# Mutating a nanobody against a Flavobacteriales isomerase

The target is 2-hydroxyhepta-2,4-diene-1,7-dioate isomerase from Flavobacteriales.

Target sequence: MEADDHLCEGPIFFLKPDSSILLKGRPFFIPEFSDSIFHNVGLLVKINRIGKYISKEFAHKYYDEIGLGVDFTATDVLDKLRRDYLPWEKSKCFDGSMVIGKFIDKKNLINDFSLLKNGLEVQRGNINDMIFSINDIISHVSKFMTMKIGDIIFTGTPFGSSIVKPNDLLVGRLEGEQMFEIKIK

Starting nanobody, numbered sequentially along the chain: QVQLVETGGGLVQAGGSLRLSCAASGNISSFLRMGWYRQAPGKQRELVAAIYNDGYTTYADSVQGRFTISRDNAKNAVYLQMNSLTPEDTAVYFCNALRQAGRYGSDYGFYWGQGTQVTVSS

Co-folded model of the target and the binder:
């Protein structure tokens, strides 16, 4: 699940199917239907308790781990879908469009996260810069859908989204630790 | 709100050249991608050329080697140099820009100009 932090409204979210998950150890293959795939690094939250209508005050009880992942978006496809007033799934939910990296205990989260592309930092974020906190997101989503054990929430991405090209190497870091490494093909 | 205005279209004989300009009302250094699309009568809009924030460029196969996209951040403009034009290049040409939406989100803003007509006579 992915949250959008547009300033005028609460979190906007939609579901990614399990088939979107890039299998561990596999490269990301740029799909033939897009010439414009962009990376979006972000924090992941793994839900470890069942619940709905979760208050912000109790949301912290629903996760113990924070991870790092990447959403891949076909921006050319997205542009067309929006112009035609169509649903976004084709642009965000295709095979391999969600990288799920390693998780750490949430108590150890004290620093920034970042994405390096070919050794160059292209995105950097901090949990304190989120417009909607993790607890806000859990509370909001749980009004519409039951949280289930194993659900993963992708919490959005900082500035610096850019195109991926064949042979790019993406490395994600959280707490100075490498959380994933993905080769683009 | 970003506004994109195309200029430089017109009528040209086959084999000729035109240079399209796209002036933006916002700072183009903040765009992740700017590009040119075209739409011929009865056809779908297609990508012609794009330039990305890192300087990477892409071209449709049909224009590769004949068209060159460039940007000038100081003039806040993107250009399309079109050489060796053929009647098949006749279309309305649109400037397009892509910006990351919001400060912390995975959404995008897309901006389009009104278009400029290019007509290549045989």
């Amino acid at each position: 699940m992915e949250a959008d932090d547009h300033l005028c409204e609460g979190p906007i979210f939609f579901l990614k199917p399990d088939s979107s998950i890039l299998l561990k150890g596999r490269p990301f293959f740029i799909p033939e239907f897009s010439d414009s795939i962009f990376h979006n690094v972000g924090l992941l939250v793994k839900i470890n308790r069942i619940g709905k209508y979760i208050s912000k005050e109790f949301a912290h009880k629903y996760y113990d781990e924070i991870g790092l992942g990447v959403d891949f978006t076909a921006t050319d496809v997205l542009d067309k879908l929006r112009r035609d007033y169509l649903p976004w799934e084709k642009s965000k939910c295709f095979d391999g469009s969600m990288v799920i990296g390693k998780f750490i205990d949430k108590k150890n989260l004290i620093n920034d996260f970042s994405l390096l592309k070919n050794g160059l930092e292209v995105q950097r974020g901090n949990i304190n810069d989120m417009i909607f906190s993790i607890n806000d997101i859990i509370s909001h989503v749980s009004k519409f859908m039951t949280m289930k054990i194993g659900d993963i929430i992708f919490t959005g991405t900082p500035f610096g989204s850019s195109i991926v090209k064949p042979n790019d190497l993406l490395v994600g870091r959280l707490e100075g630790e490498q959380m994933f490494e993905i080769k683009i093909k | 709100q970003v506004q994109l205005v195309e200029t430089g279209g017109g009528l040209v004989q086959a084999g000729g050249s035109l240079r399209l300009s796209c002036a933006a009302s916002g700072n183009i250094s903040s765009f992740l991608r700017m590009g040119w699309y075209r739409q011929a009568p009865g056809k779908q809009r297609e990508l012609v050329a794009a330039i990305y924030n890192d300087g990477y460029t892409t071209y449709a196969d049909s224009v590769q080697g004949r068209f060159t996209i460039s940007r000038d951040n100081a003039k806040n403009a993107v250009y399309l140099q079109m050489n060796s034009l053929t009647p098949e290049d006749t279309a309305v040409y649109f400037c397009n820009a892509l910006r990351q939406a919001g400060r912390y989100g995975s959404d995008y803003g897309f901006y389009w100009g009104q278009g400029t007509q290019v007509t290549v006579s045989s």

All structures and changes in binding described here are computed predictions, not measurements.

## The CDR3 loop

The first variant pairs R103E with D107S in the nanobody's CDR3, and the predicted effect is strongly negative. Arg103 rests on the target's Phe159, while Asp107 forms a salt bridge with its Arg82 and touches Trp88. The variant reverses one charge and removes another, and with no reliable bound structure, either could be responsible.

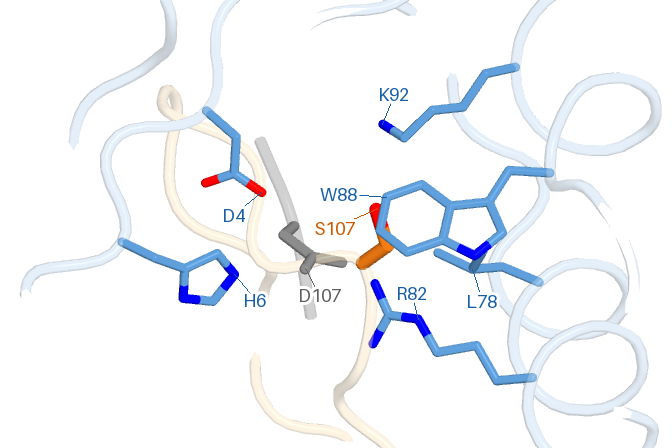
D107S, overlaid on the earlier pose near target Arg82 and Trp88, with the old side chain gray, the new one orange and target residues blue. Dashes in these pictures mark polar contacts in a single prediction; the discussion ignores those that don't recur across predictions.

G105Y with F110N, also in CDR3, is predicted to weaken binding sharply. Gly105 makes a backbone hydrogen bond with target Thr157, and Phe110 lies against target Thr75, Leu78 and Asp79. No dependable pose emerges. Tyrosine may crowd the loop, and asparagine offers little of phenylalanine's nonpolar surface.

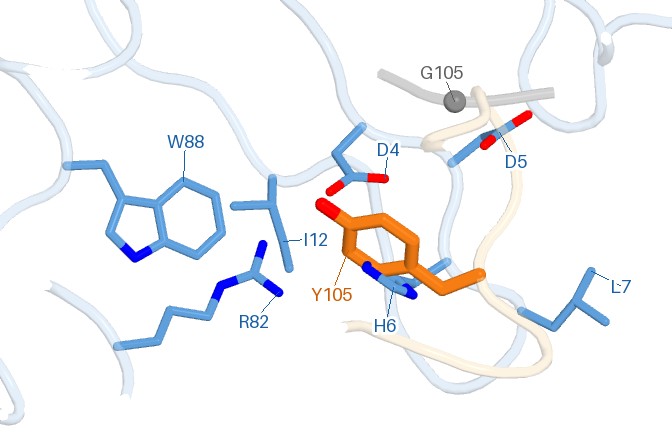
G105Y, overlaid on the earlier pose, with target His6, Leu7, Ile12 and Trp88.

## CDR2 alongside CDR3

For T58K in CDR2 and G102A in CDR3, the predicted effect is positive. Thr58 has no lasting partner, whereas the longer, positive Lys58 reaches a salt bridge with target Asp35. Position 102 trades a glancing contact with target Phe159 for one with Ile131, which the binder's Tyr104 now also touches. The charge pair is a plausible contributor, though it is not tested alone. Both mutations enter the running best.

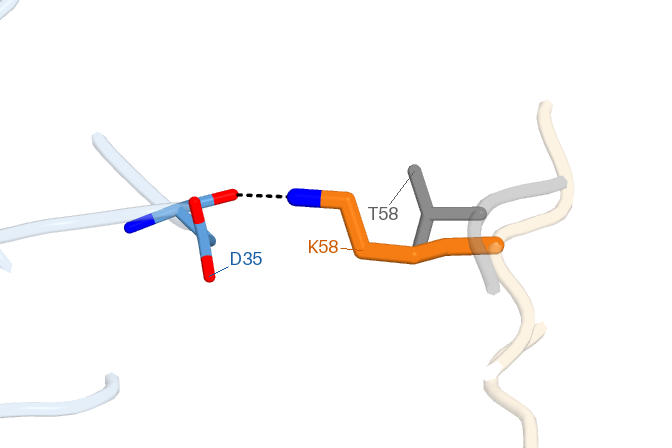
T58K beside target Asp35.

Combining Y52D in CDR2 with S106A in CDR3 is predicted to weaken binding greatly, leaving no credible pose. Tyr52 covers target Phe38 and Ile163, a nonpolar patch that would seem a poor home for aspartate. Ser106 bonds to target Lys92 through its backbone, which alanine could in principle still do.

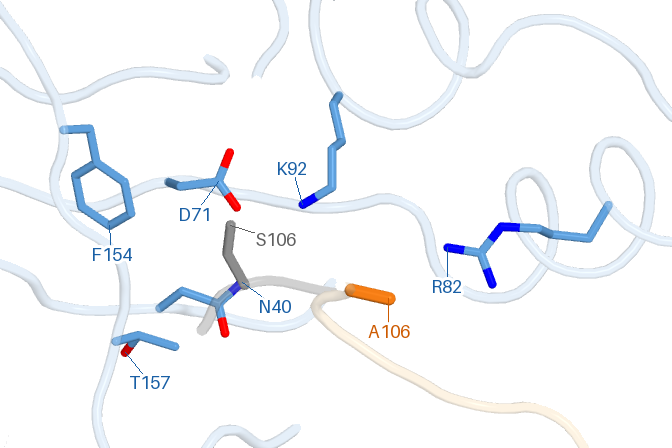
S106A, overlaid on the earlier pose, with target Asn40, Asp71 and Lys92.

## The aromatic residues of CDR3

Y108F and F110W together have a large negative predicted effect. Tyr108 sits against target Phe38, Thr73, Thr75 and Leu78, hydrogen bonds to Asn40 and Ser161, and reaches Arg82 with its backbone. Phenylalanine lacks its hydroxyl, while tryptophan may be too large for Phe110's place by target Leu78. The pose becomes uncertain, so both explanations remain inferences.

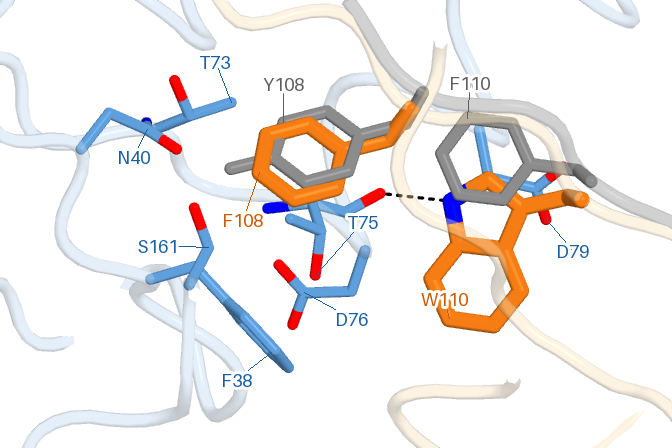
Y108F and F110W with target Phe38, Asn40, Thr75, Asp79 and Ser161.

Next come Y104D and D107N, which are predicted to weaken binding severely and yield no trustworthy complex. Tyr104 spreads across target Phe113, Asp129 to Ile131, and Gly156 to Pro158. Aspartate would replace that broad ring with a small negative group near target Asp129. Asn107, meanwhile, cannot form a salt bridge with target Arg82.

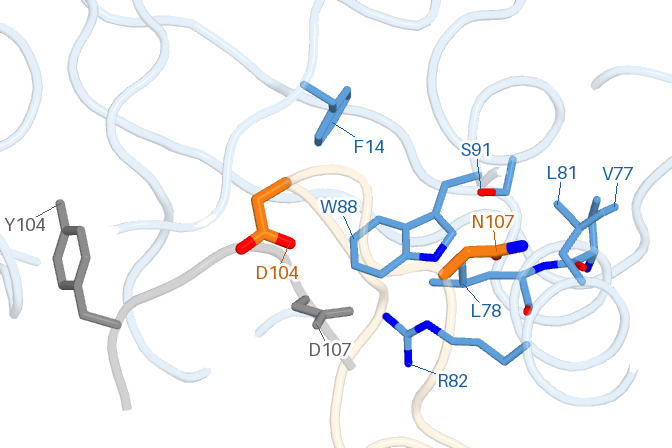
Y104D and D107N, overlaid on the earlier pose, with target Phe14, Leu78, Arg82 and Trp88.

The predicted effect of S106N with Y108R is strongly negative, and the binding mode is unresolved. Asparagine adds bulk where Ser106 approaches target Lys92. Arginine removes Tyr108's ring and would bring positive charge toward target Arg82 and Lys92, a possible source of repulsion.

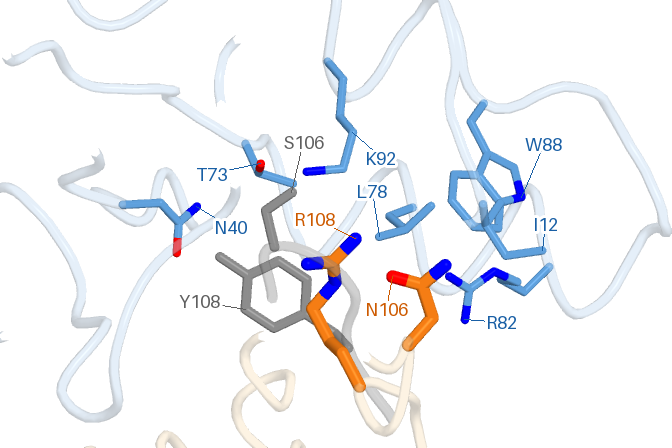
Y108R and S106N, overlaid on the earlier pose, with target Asn40, Arg82 and Lys92.

A variant carrying Q100P and Y108L is predicted to weaken binding by a wide margin. Gln100, in CDR3, hydrogen bonds to the target backbone at Pro158, Gly160 and Ser161. Proline cannot donate such bonds, and leucine cannot reproduce Tyr108's side-chain hydrogen bonds. Either loss could explain why no convincing pose appears.

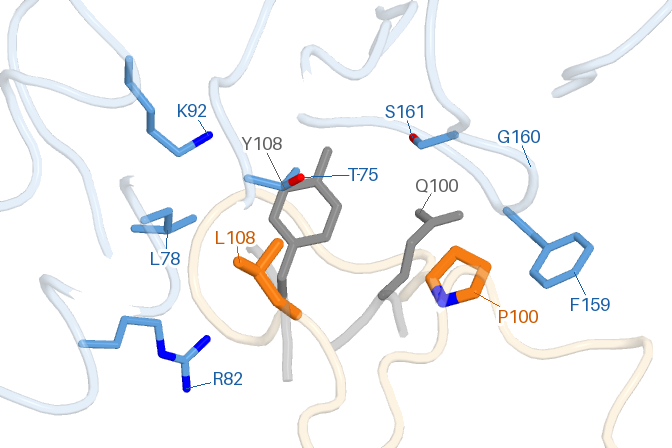
Y108L and Q100P with target Thr75, Leu78, Phe159, Gly160 and Ser161.

## CDR1 and the tip of CDR3

R33K in CDR1, together with G105S, is predicted to strengthen binding. Arg33 only grazes target Ser36, Thr75, Asp76 and Asp79, and Lys33 just brushes Phe38. Ser105 keeps the backbone bond to target Thr157, so a small side chain fits here.

Nearby bonds rearrange. The binder's Gln100 gains a bond to the target backbone at Thr157 but gives up those at Gly160 and Ser161, and Tyr104 gains bonds to the backbone at Asn126 and Thr157. A better-seated loop may account for the gain, which comes even though Lys58 loses its salt bridge. Both mutations carry forward.

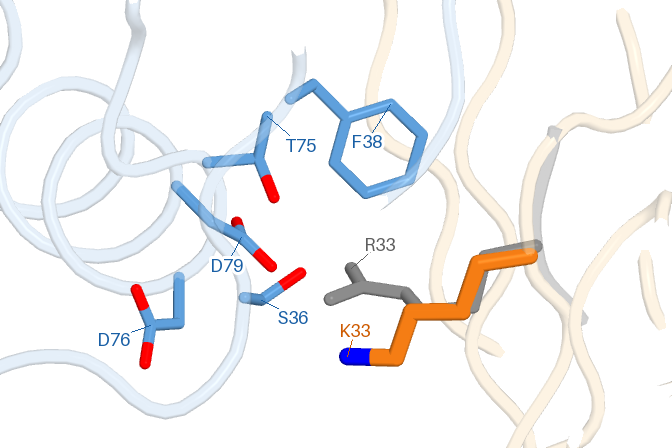
R33K with target Ser36, Phe38, Thr75, Asp76 and Asp79.

## The tyrosines of CDR2

With Y52L and D107E, the predicted effect is heavily negative. Leucine keeps position 52 nonpolar but lacks the flat ring that meets target Phe38 and Ile163. Glutamate keeps the charge facing target Arg82 but places it farther out. No reliable pose results, suggesting that shape matters at one or both sites.

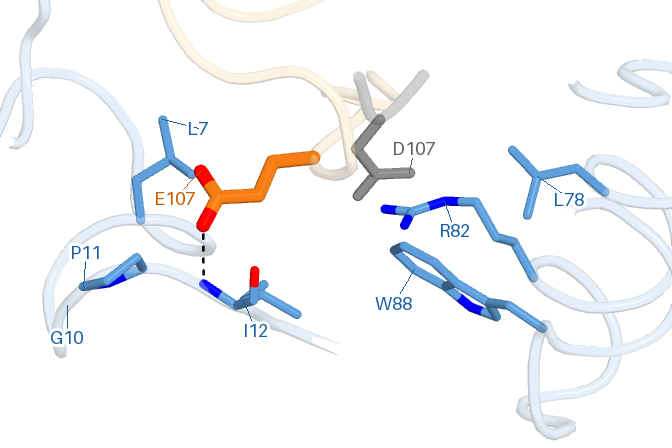
D107E with target Ile12, Leu78, Arg82 and Trp88.

Y52N plus Y104F is predicted to weaken binding substantially, again without a well-defined complex. Asparagine is small and polar for the target's Phe38 and Ile163 patch. Phenylalanine retains the ring at 104 but lacks the hydroxyl that presumably bonds to the backbone of target Asn126.

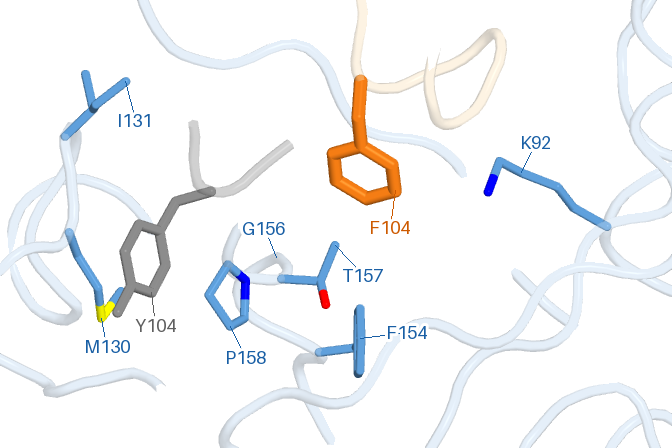
Y104F, overlaid on the earlier pose, with target Met130, Ile131, Thr157 and Pro158.

Pairing Y56F in CDR2 with Y104L has a negative predicted effect. Phe56 touches target Ile163 and Lys165 just as Tyr56 does. Leu104, however, leaves the tyrosine's site for target Phe132, Ile137 and Thr155, and the binder's Gln100 and Ser105 both lose their bonds to Thr157. This suggests that a ring at 104 helps hold the loop in place.

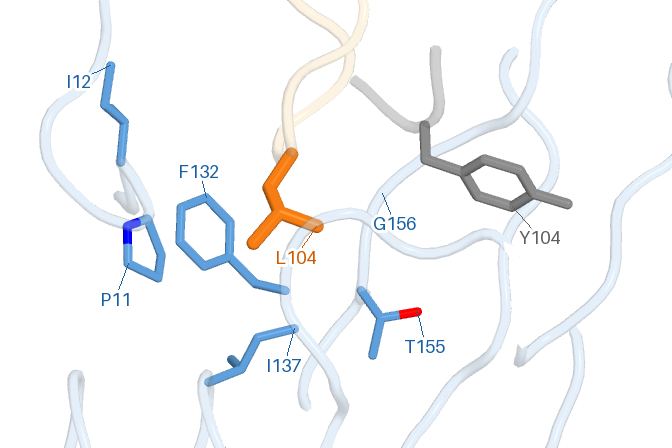
Y104L, with the old binder overlaid on the new pose, near target Phe132, Ile137 and Thr155.

## Phe110 and the target's helical edge

S105Y and F110W are predicted to weaken binding drastically, and no secure pose is found. Both add bulk, one at the backbone contact with target Thr157 and the other against target Thr75, Leu78 and Asp79. Crowding is plausible, but neither mutation has been tried alone.

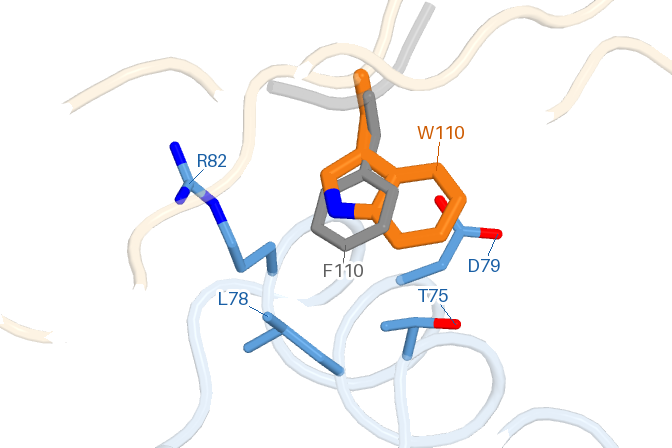
F110W with target Thr75, Leu78, Asp79 and Arg82.

For R103V with F110E, the predicted effect is also strongly negative. Valine is much shorter than the arginine lying on target Phe159. Glutamate would replace Phe110's ring with a negative charge beside target Asp79. Repulsion is a reasonable guess, though the pose is too uncertain to show it.

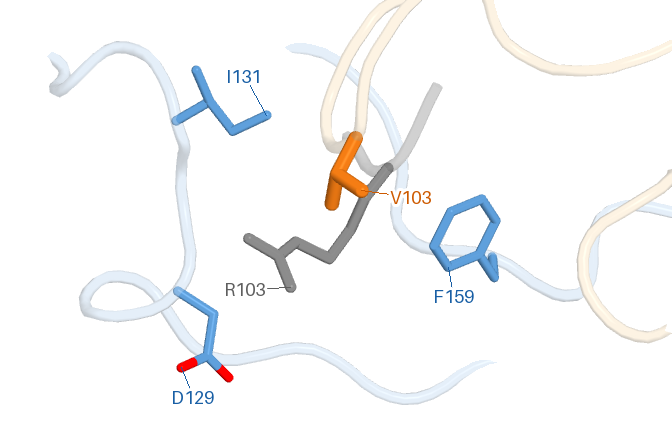
R103V with target Asp129, Ile131 and Phe159.

Y104F returns with F110L and is predicted to weaken binding greatly. This time the pose holds. Phe104 stays in the tyrosine's site but loses the bond to target Asn126, while Leu110 keeps target Leu78 and Asp79 but lets go of Thr75. The binder's Asn96, Asp107 and Tyr108 also lose contacts with target Asp79, Trp88 and Ser161, respectively, though Tyr108 gains Leu78.

Either mutation could contribute. Since Phe104 can occupy its site, Y52N becomes the likelier cause of the earlier lost pose.

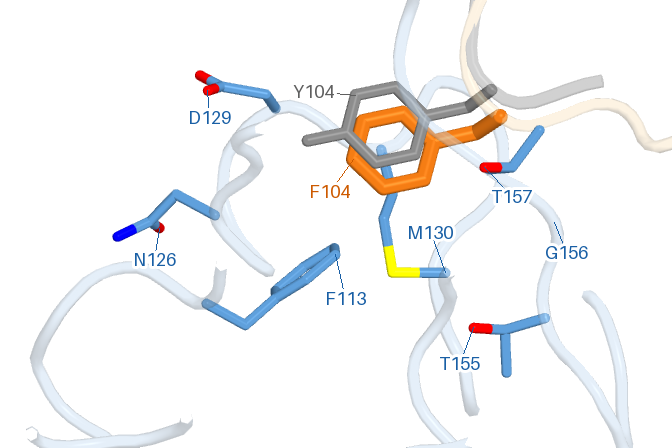
Y104F with target Phe113, Asn126, Asp129, Met130 and Thr157.

## Behind and around the contact surface

M34L in CDR1 and G109M in CDR3 are predicted to strengthen binding. Neither position holds a steady contact with the target, before or after. The binder's Tyr104 gains packing against target Ile131 and Gly156 while losing its bonds to Asn126 and Thr157. The contacts do not clearly explain the gain, which may come from altered support for the loops. Both mutations join the running best.

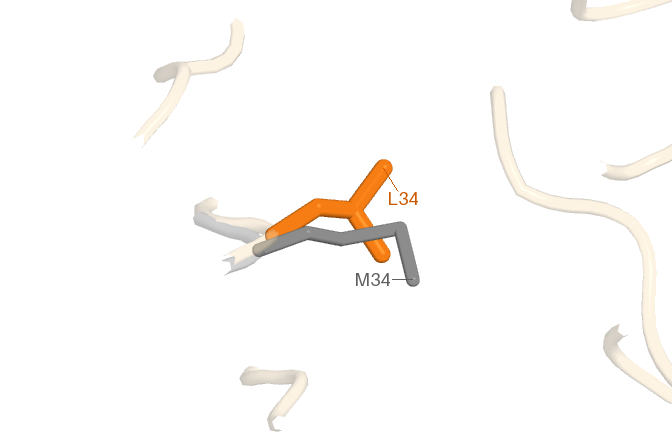
M34L, with no target residue close enough to draw.

The predicted effect of N96M with Y108M, both in CDR3, is strongly negative. Met96 loses Asn96's faint contact with target Asp79. Met108 keeps the backbone bond to target Arg82 and touches Leu78, but loses Tyr108's packing on Phe38, Thr73 and Thr75 and its hydrogen bonds to Asn40 and Ser161. Those losses probably outweigh gains elsewhere, including a salt bridge from the binder's Arg103 to target Asp129.

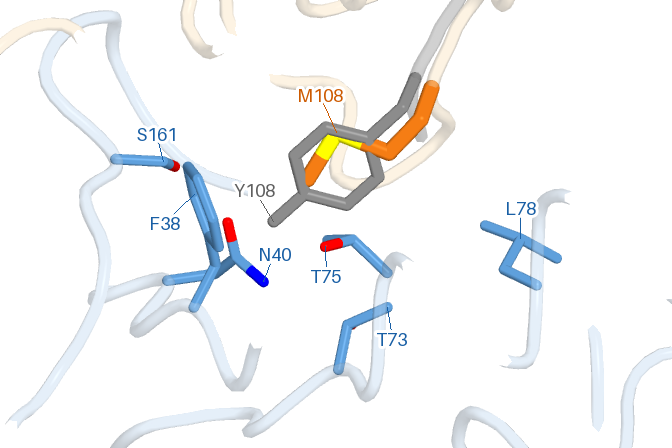
Y108M with target Phe38, Asn40, Thr73, Thr75, Leu78 and Ser161.

L98N with D107N, another CDR3 pair, leaves predicted binding about the same. Asn98 only skims target Phe38 and Thr75, where Leu98 packs. Asn107 replaces the salt bridge to target Arg82 with a hydrogen bond and still touches Trp88. New contacts, from the binder's Asn53 to target Ser162 and from Phe110 to Arg82, may compensate. Asn107 thus looks tolerable, pointing to Y104D as the larger problem in their earlier pairing. The running best is unchanged.

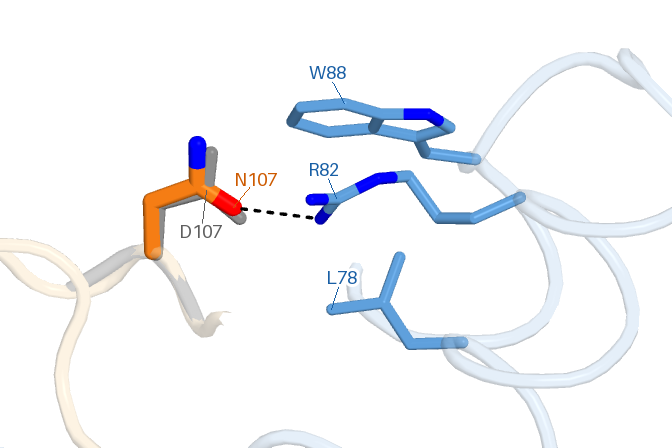
D107N with target Leu78, Arg82 and Trp88.

## What this target wants

The best design carries R33K, M34L, T58K, G102A, G105S and G109M. Its modelled interface is confident, and it is predicted to bind much more strongly than the starting nanobody.

Best design: QVQLVETGGGLVQAGGSLRLSCAASGNISSFLKLGWYRQAPGKQRELVAAIYNDGYTKYADSVQGRFTISRDNAKNAVYLQMNSLTPEDTAVYFCNALRQAARYSSDYMFYWGQGTQVTVSS

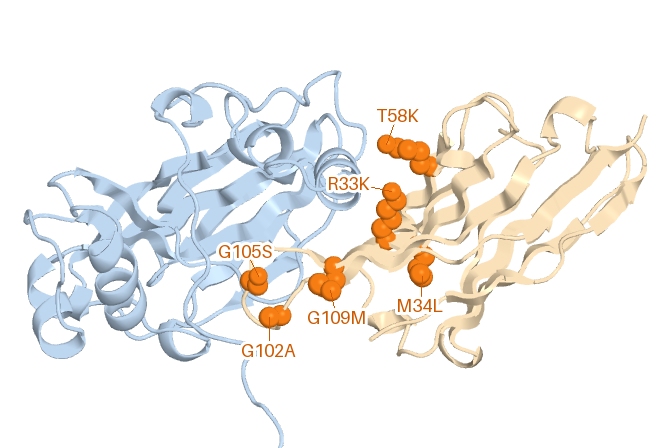
The whole complex, with the target pale blue, the binder pale orange and side chains that differ from the start as orange spheres.

Because mutations come in pairs, preferences at single positions are inferences. The predictions favor keeping a set of aromatic binder residues: Tyr52 on target Phe38 and Ile163, Tyr104 between Met130 and Pro158, Tyr108 packing on Phe38 and bonding to Asn40 and Ser161, and Phe110 against Thr75, Leu78 and Asp79. Every variant that replaces one of these is predicted to weaken binding, even when the replacement is another ring.

Around them, the predictions favor Gln100 for hydrogen bonds to the target backbone, Arg103 beside target Phe159, and small residues at 105 and 106. Binder position 107 accepts aspartate or asparagine opposite target Arg82, and Lys58 suits the area around target Asp35.

The substitutions to avoid appear to be acidic residues at the aromatic sites, tyrosine at 105 and tryptophan at 110. The predicted gains come from changes at the edge of the interface or behind it, along with a small serine at 105, all leaving the aromatic core intact.